# Fitting a minibinder to asparaginase

A tryptophan, bearing the broadest side chain a protein can offer, sits in a largely helical patch of our target, asparaginase from Bacillota. Our binder is a 63-residue miniprotein. All structures and binding outcomes here are computed predictions, not measurements.

Target: MKKILLLATGGTIASVEGNEGLVPGLSAEELLNYFSKSSRNLEIDCKILMNIDSTNMQPEHWKEIANAVFNHYDDYDGFVITHGTDTLAYTSSALSYMLQGLRKPVILTGSQVPISFKKTDAKKNVADALRFACEDVGGVFIVFDSRVIIGTRAVKM

Starting binder: SREIEIAKRVKRKLDNGERITAAEAKAMAAILAGVGNFPLEEDRALIREVFARAMHRYFYEQQ

Co-folded model of the target and the binder:
């Protein structure tokens, strides 16, 4: 049985409706509840690292994400990072540098619609990311909209 | 291109031992994310070199 760590950093996927639009809102337990079907043959732990808009990401946030992967590396078979879509590729590039020599997958994904909404892309994107995080591959990847992208460039498959 | 001019300016700062700002580190990450769009291998190699050096300077040499 594979053991996957889901690291949440913010973005639309965990947002909820507030007075002036979407705000960060879901807890780790609430996020895990959305993936219970995908987790039948998986052990998934979830940790909220931060709750920021990806346009506000700074290099220190990249370091925090990389450290979380590094510090938990031996305890998990793969990693999924949920992240806002606007700067997802930038974070992927930074992590590819900071996490060299990976023998386990580190998968970034996100969504355009909150996971709590009826017609969300979040459930499929995270399910695909969790499935790819079980592969015996090393590196940083983006899994989004039915595509797998190597962390330093976009290639449609 | 503007991206190559930025990379060359950051390279000059690195060669001179100057500090790299958070904005420059972010700019190099954004440029690297699109590295496949640069047709010349020398430009792609420049981008990769400068990105790696900028990240190293920012996180490990100037703290």
């Amino acid at each position: 049985m594979k053991k996957i760590l889901l690291l949440a950093t913010g973005g639309t996927i965990a947002s909820v409706e507030g007075n002036e639009g979407l705000v960060p809102g879901l807890s780790a337990e609430e996020l895990l509840n959305y993936f219970s079907k995908s987790s039948r043959n998986l052990e998934i732990d979830c940790k909220i690292l931060m709750n920021i808009d990806s346009t506000n990401m700074q290099p220190e946030h990249w370091k925090e994400i990389a450290n979380a992967v590094f510090n938990h590396y031996d305890d998990y078979d793969g990693f999924v990072i949920t992240h806002g879509t606007d700067t997802l590729a930038y974070t992927s590039s930074a992590l590819s540098y900071m996490l060299q020599g990976l023998r386990k997958p580190v998968i970034l994904t996100g969504s355009q619609v909150p996971i709590s909404f009826k017609k969300t892309d979040a459930k499929k994107n995270v399910a695909d990311a969790l499935r790819f995080a079980c592969e015996d591959v090393g590196g940083v990847f983006i899994v989004f909209d039915s595509r797998v992208i190597i962390g330093t460039r976009a290639v449609k498959m | 291109s503007r991206e190559i001019e930025i990379a060359k300016r950051v390279k000059r700062k690195l060669d001179n031992g100057e500090r790299i700002t958070a904005a420059e580190a972010k700019a190099m990450a954004a440029i690297l994310a699109g590295v496949g769009n640069f047709p010349l291998e020398e430009d792609r190699a420049l981008i990769r070199e400068v990105f790696a050096r900028a990240m190293h300077r920012y996180f490990y040499e100037q703290q």

Each trial changes the binder and is compared with the parent sequence, the best design so far.

## The binder's second and third helices

Where does A29V+A30V, in helix 2, belong: stronger binder, weaker binder or no change?

Result: Weaker binder, as predicted. Valine suits helices less well than alanine, but neither design has a reliable placement on the target, so contacts cannot explain the loss.

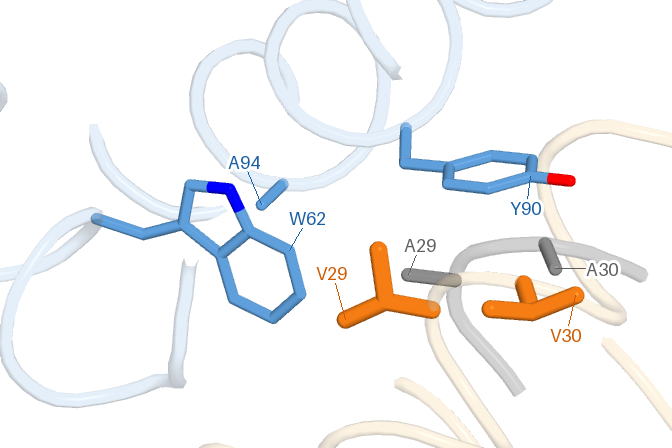
A29V+A30V with target W62, Y90 and A94, old side chains in gray, new ones in orange and target residues in blue. These views use one predicted model apiece and draw its polar contacts as dashes; some don't hold up in repeat predictions, and the text doesn't count them.

Is A33Y+F51I favourable or unfavourable for binding?

Result: Predicted to be unfavourable. Helix 2 gains an aromatic ring and helix 3 loses one. The binding mode stays uncertain, and neither change can be singled out.

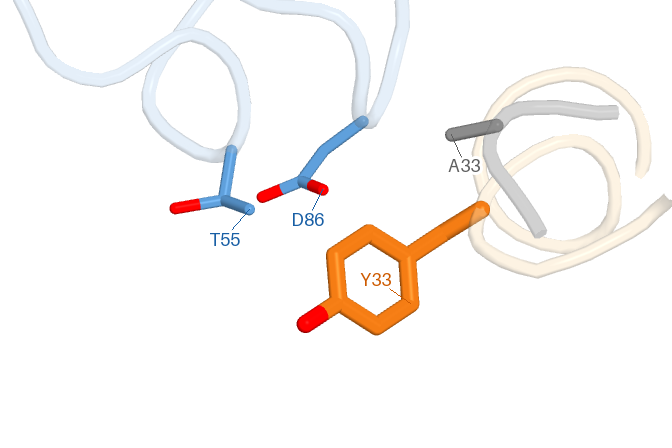
A33Y with target T55 and D86, the old binder laid onto the new pose.

Is A30L affinity-enhancing, affinity-reducing or neutral?

Result: Affinity-reducing, in the model. Leucine adds helix-friendly hydrophobic surface, yet no dependable interface appears.

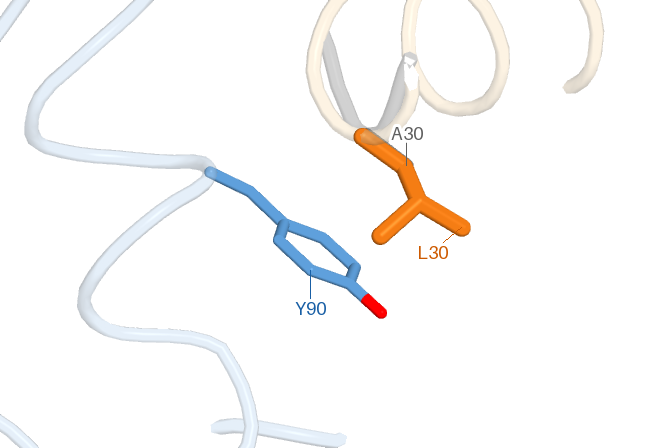
A30L with target Y90.

Following A30L+L32A+F59E, how does the binder compare with the parent sequence?

Result: It is predicted to bind worse. Helix 2 shifts a leucine, while helix 3 trades a ring for a negative charge. Again there are no trustworthy contacts to interpret.

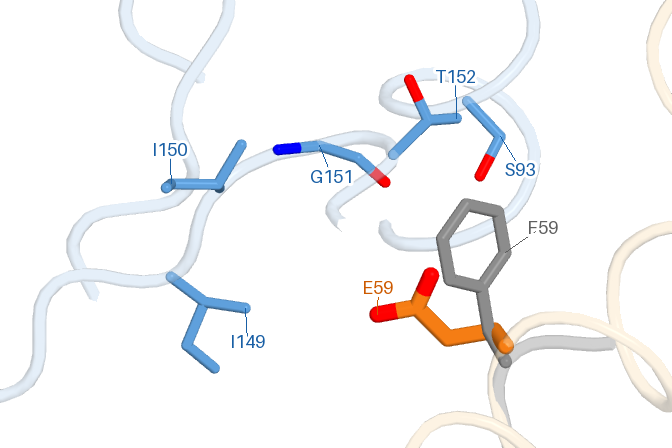
F59E with target S93 and I149 through T152, the old binder laid onto the new pose.

How does F51Y+M55Q look for binding?

Result: Poor; predicted binding deteriorates. Both changes make helix 3 more polar, and the binder still finds no clear seat. We keep the starting sequence.

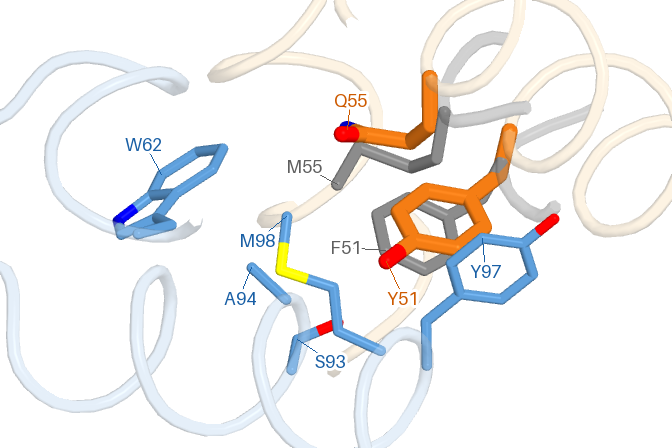
F51Y+M55Q with target W62, S93, A94, Y97 and M98.

## Around the target's W62, Y90 and Y97

What is your best estimate: does K26M, in helix 2, strengthen, weaken or preserve binding?

Result: Strengthens, by the computed estimate. A definite interface emerges, with M26 against the target's Q58, P59 and W62. Methionine offers lysine's flexibility without its charge, which probably suits the proline and tryptophan rings. K26M joins the parent sequence.

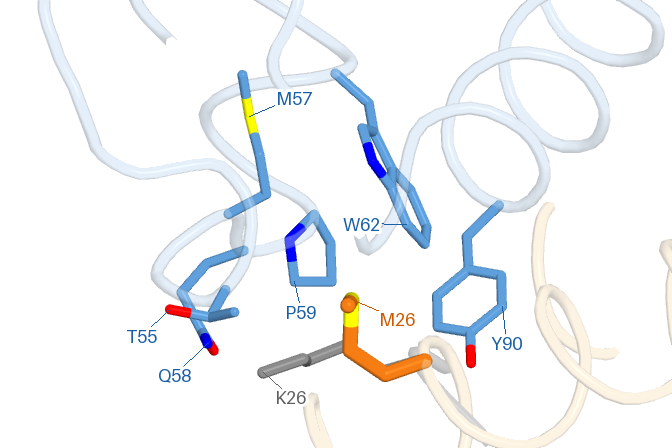
K26M with target Q58, P59, W62 and Y90.

Would you sort H56Y, in helix 3, as stronger, weaker or unchanged?

Result: A weaker predicted binder. The binder's H56 hydrogen-bonds to the target's Y97, and with tyrosine the whole placement becomes uncertain. Perhaps the longer ring fits poorly where histidine sat.

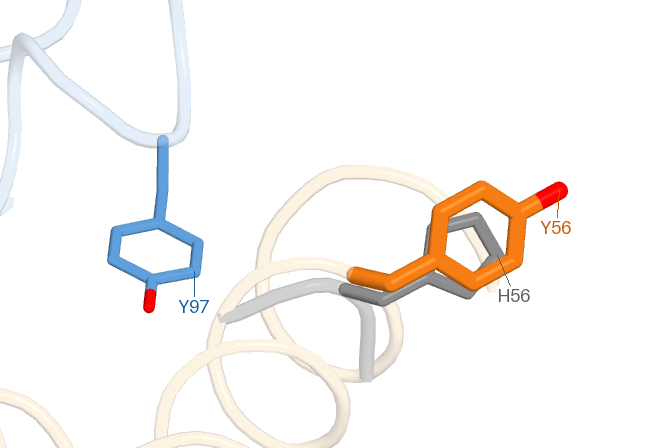
H56Y with target Y97.

Is A33F favourable for binding?

Result: Unfavourable, according to the prediction. The binder's A33 rests against the target's A89, and phenylalanine leaves no reliable interface. Two alanines in contact imply little room, which would also fit the earlier variant carrying tyrosine here.

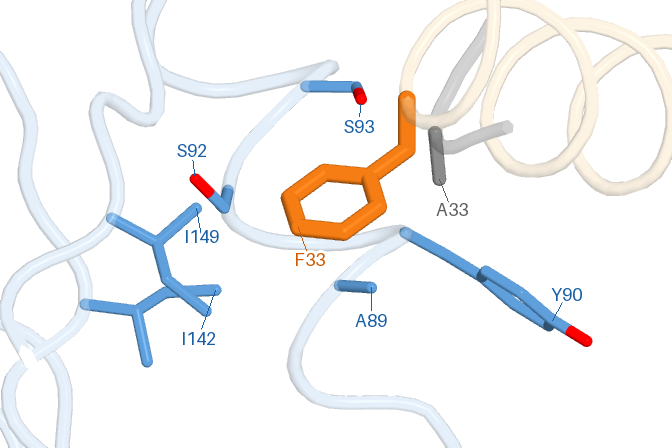
A33F with target A89, Y90, S92 and S93.

Would you class F59Y as enhancing affinity, reducing it or neutral?

Result: Strongly affinity-reducing, as modelled. The binder's F59 lies against the target's P59, K63 and M98. Adding just a hydroxyl unsettles the complex, suggesting a closely fitted, nonpolar spot.

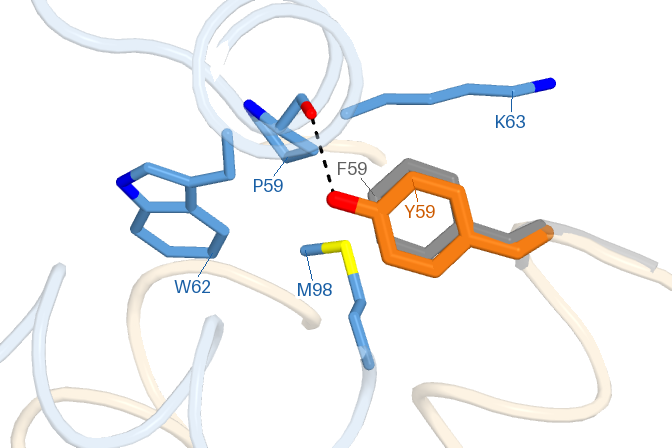
F59Y with target P59, W62, K63 and M98.

After A30H, does the binder do better or worse than the parent sequence?

Result: Its predicted binding is far worse. The binder's A30 meets the target's Y90, while histidine gives no stable arrangement. Valine and leucine also appeared here in losing variants, so size is a likely problem.

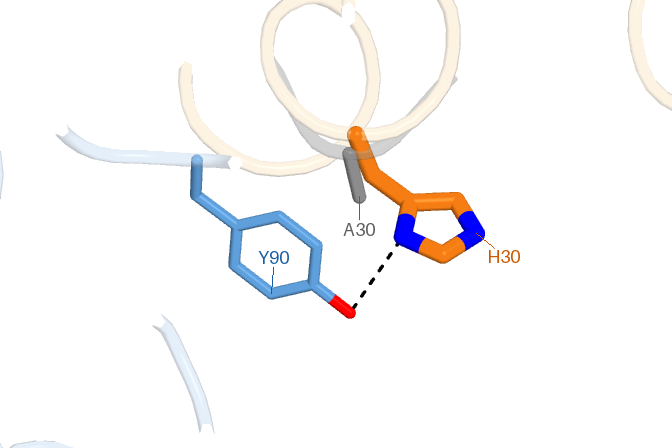
A30H with target Y90.

What is the outlook for M26K+N37D+H56Y?

Result: Poor, with lower computed binding and no clear pose. The changes remove the methionine that meets target Q58, P59 and W62, and the histidine bonded to target Y97. Undoing K26M and repeating H56Y could each explain the loss; the binder's N37 has no consistent contact to lose.

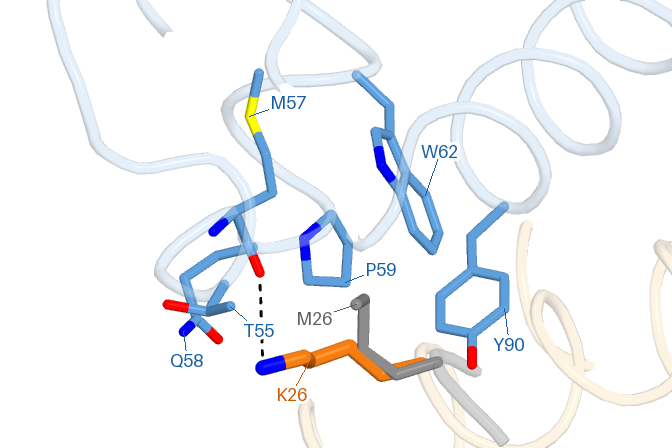
M26K with target Q58, P59, W62 and Y90.

## The target's S93, Y97 and M98

Would you expect L32I+A52S to strengthen, weaken or preserve binding?

Result: It strengthens predicted binding. In helix 2, L32 sits against the target's S93, whereas I32 only grazes S93 and T152. In helix 3, serine similarly loosens alanine's contact with the target's Y97. Lighter contacts do not explain the gain, and neither change is isolated. Both carry forward.

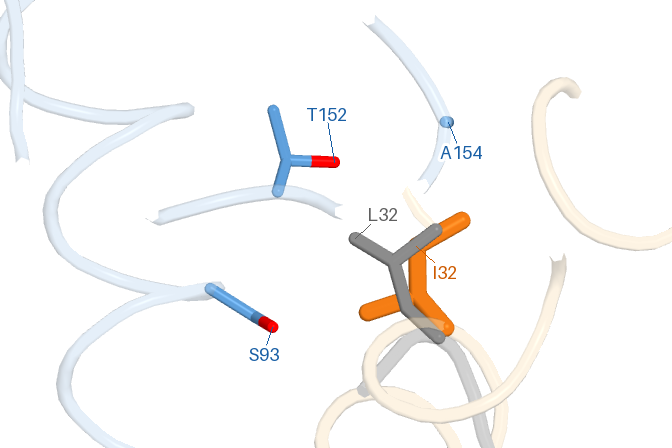
L32I with target S93, T152 and A154.

Which bin takes A30W+Y58Q+F59L: stronger, weaker or no change?

Result: A much weaker binder, by prediction, with no settled placement. Tryptophan may crowd the target's Y90. Glutamine replaces a tyrosine that touches target P59 and hydrogen-bonds to E60, while leucine replaces the ring against target P59, W62, K63 and M98. Any of these could contribute.

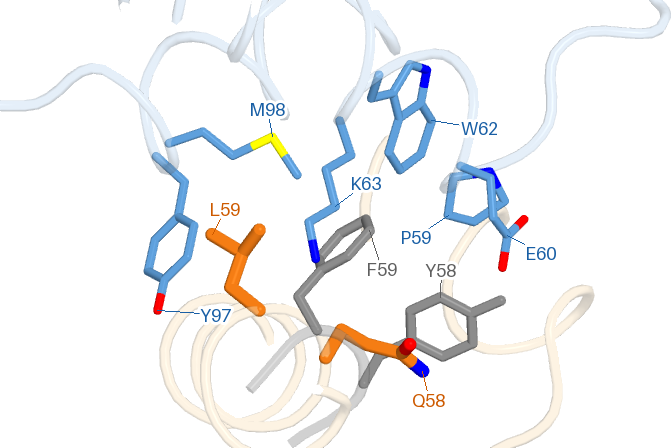
Y58Q+F59L with target P59, E60, W62, K63 and M98, the variant laid onto the earlier design's pose.

In this parent sequence, is H56Y favourable or unfavourable?

Result: Markedly unfavourable in the model. The binder's H56 now only brushes the target's Y97, yet tyrosine again leaves the pose in doubt. A lost hydrogen bond therefore seems an incomplete explanation; the extra bulk may matter.

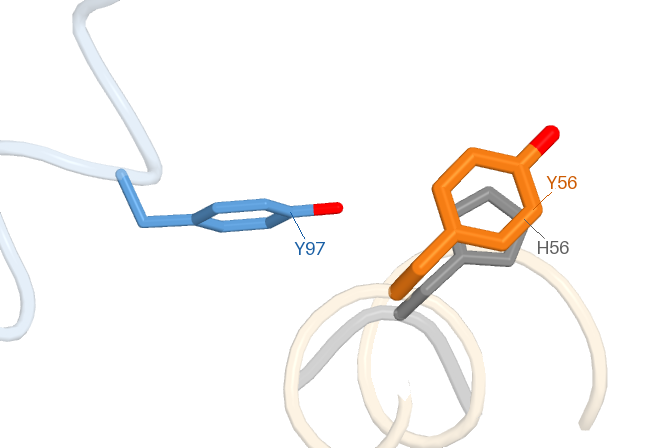
H56Y with target Y97.

## The target's P59 and the far side of the patch

How would you classify the effect of A25L, in helix 2, on affinity?

Result: Strongly affinity-enhancing, as predicted. Alanine scarcely reaches the target's P59 and W62, whereas leucine nestles against both, probably filling a nonpolar gap. The gain comes even though the binder's F51 loses contact with target Y97. A25L enters the parent sequence.

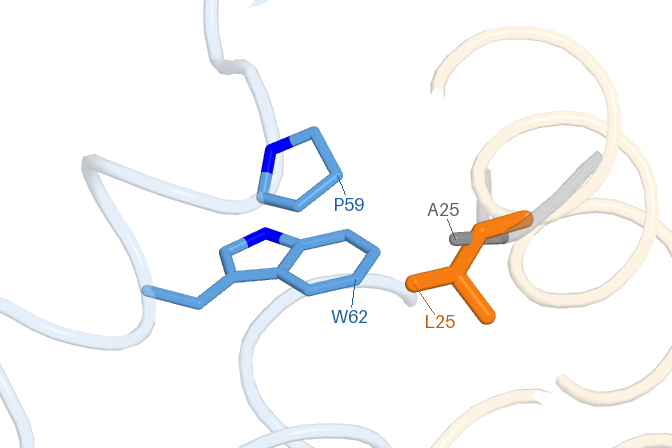
A25L with target P59 and W62.

With A29F+F59R, how does binding compare with the parent sequence?

Result: It is computed to be far worse, and the interface is no longer dependable. The binder's A29 already touches target W62 and Y90, so phenylalanine may not fit. Arginine brings positive charge to a position that meets target P59, W62, M98 and the likewise positive K63. We cannot separate these effects.

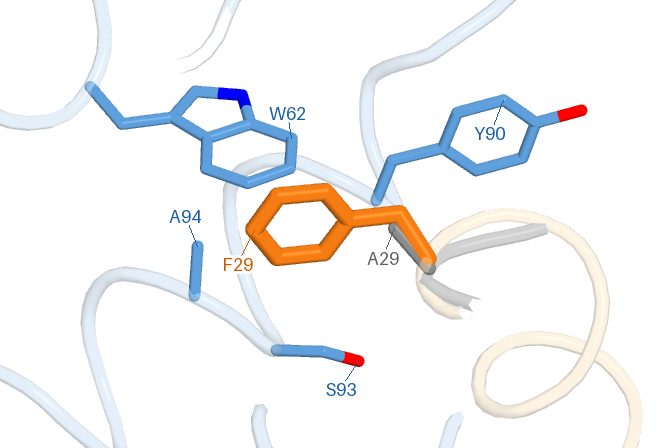
A29F with target W62, Y90, S93 and A94, the variant laid onto the earlier design's pose.

How does M26I+I32Q+G36N, all in helix 2, look for binding?

Result: Promising; predicted binding improves. I26 keeps methionine's contacts with target Q58, P59 and W62 and adds Y90. Q32 sits more firmly than isoleucine on target S93, and N36 reaches target R153 where glycine had no steady partner. Meanwhile, the binder's A33 loses contact with target Y90, and its H56 loses a hydrogen bond to target Y97. The new contacts may outweigh these losses, though credit belongs to the set, which carries forward.

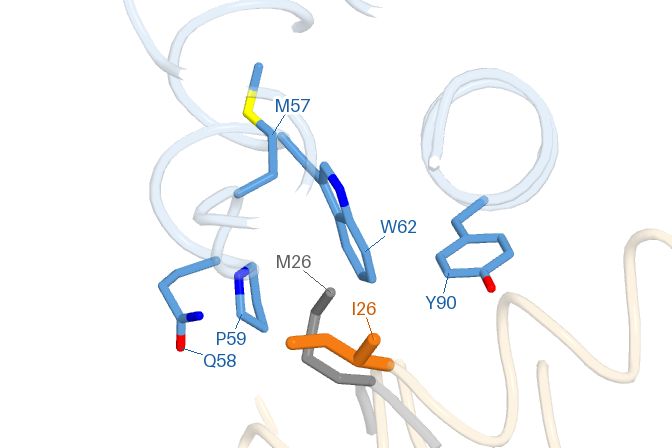
M26I with target Q58, P59, W62 and Y90.

By your estimate, does A22Y, in helix 2, strengthen, weaken or preserve binding?

Result: It greatly weakens modelled binding. The binder's A22 already lies against the target's P59, and with tyrosine no convincing pose remains. The ring probably needs space that is not there.

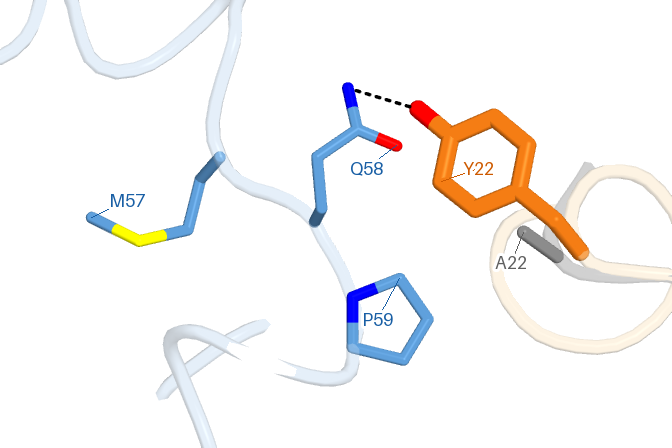
A22Y with target M57, Q58 and P59.

Does F51Y make a stronger binder, a weaker one or no change?

Result: A weaker binder, in the prediction. F51, in helix 3, touches the target's S93. Y51 instead contacts target R147 and hydrogen-bonds to the backbone of V148, but the binder has adopted a different pose. That bond apparently does not repay leaving the earlier arrangement.

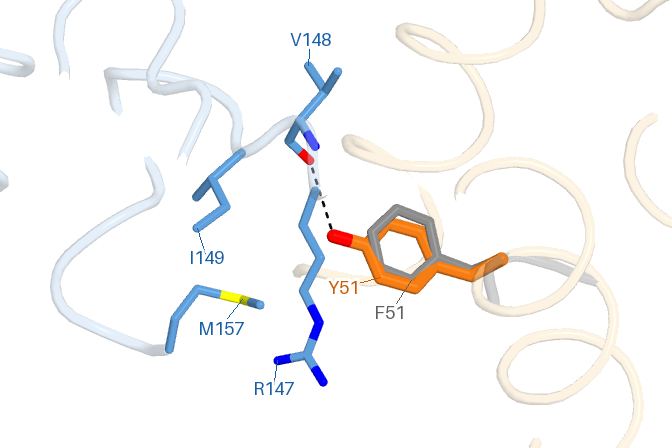
F51Y with target R147, V148, I149 and M157, the old binder laid onto the new pose.

## The whole interface

The best design carries A25L+K26I+L32Q+G36N+A52S. It is predicted to bind far better than the start, with a confidently modelled interface.

Final binder: SREIEIAKRVKRKLDNGERITAAELIAMAAIQAGVNNFPLEEDRALIREVFSRAMHRYFYEQQ

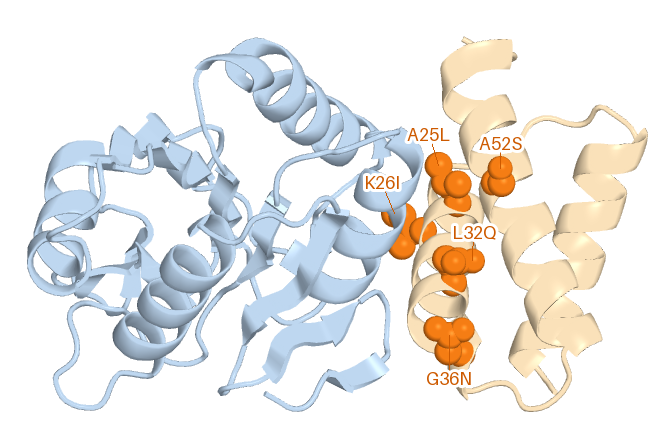
The final complex, with the target pale blue, the binder pale orange and side chains that differ from the start as orange spheres.

What does this target want? The predictions favour nonpolar cover over its P59 and W62, supplied by leucine at binder position 25 and methionine or isoleucine at 26. Around these, they favour alanine at 22, 29, 30 and 33, facing target P59, W62, Y90 and A89. At the edge, the binder's polar Q32 and N36 meet target S93 and R153, and the backbone of its A33 hydrogen-bonds to target T152.

On helix 3, the predictions favour keeping F51 against target S93, M55 against W62, A94, Y97 and M98, Y58 hydrogen-bonded to E60, and F59 against P59, K63 and M98, although M55 and Y58 were only tested alongside other changes. They argue against lysine at binder position 26, tyrosine at 51, 56 or 59, and bulky replacements for the alanines already touching the target.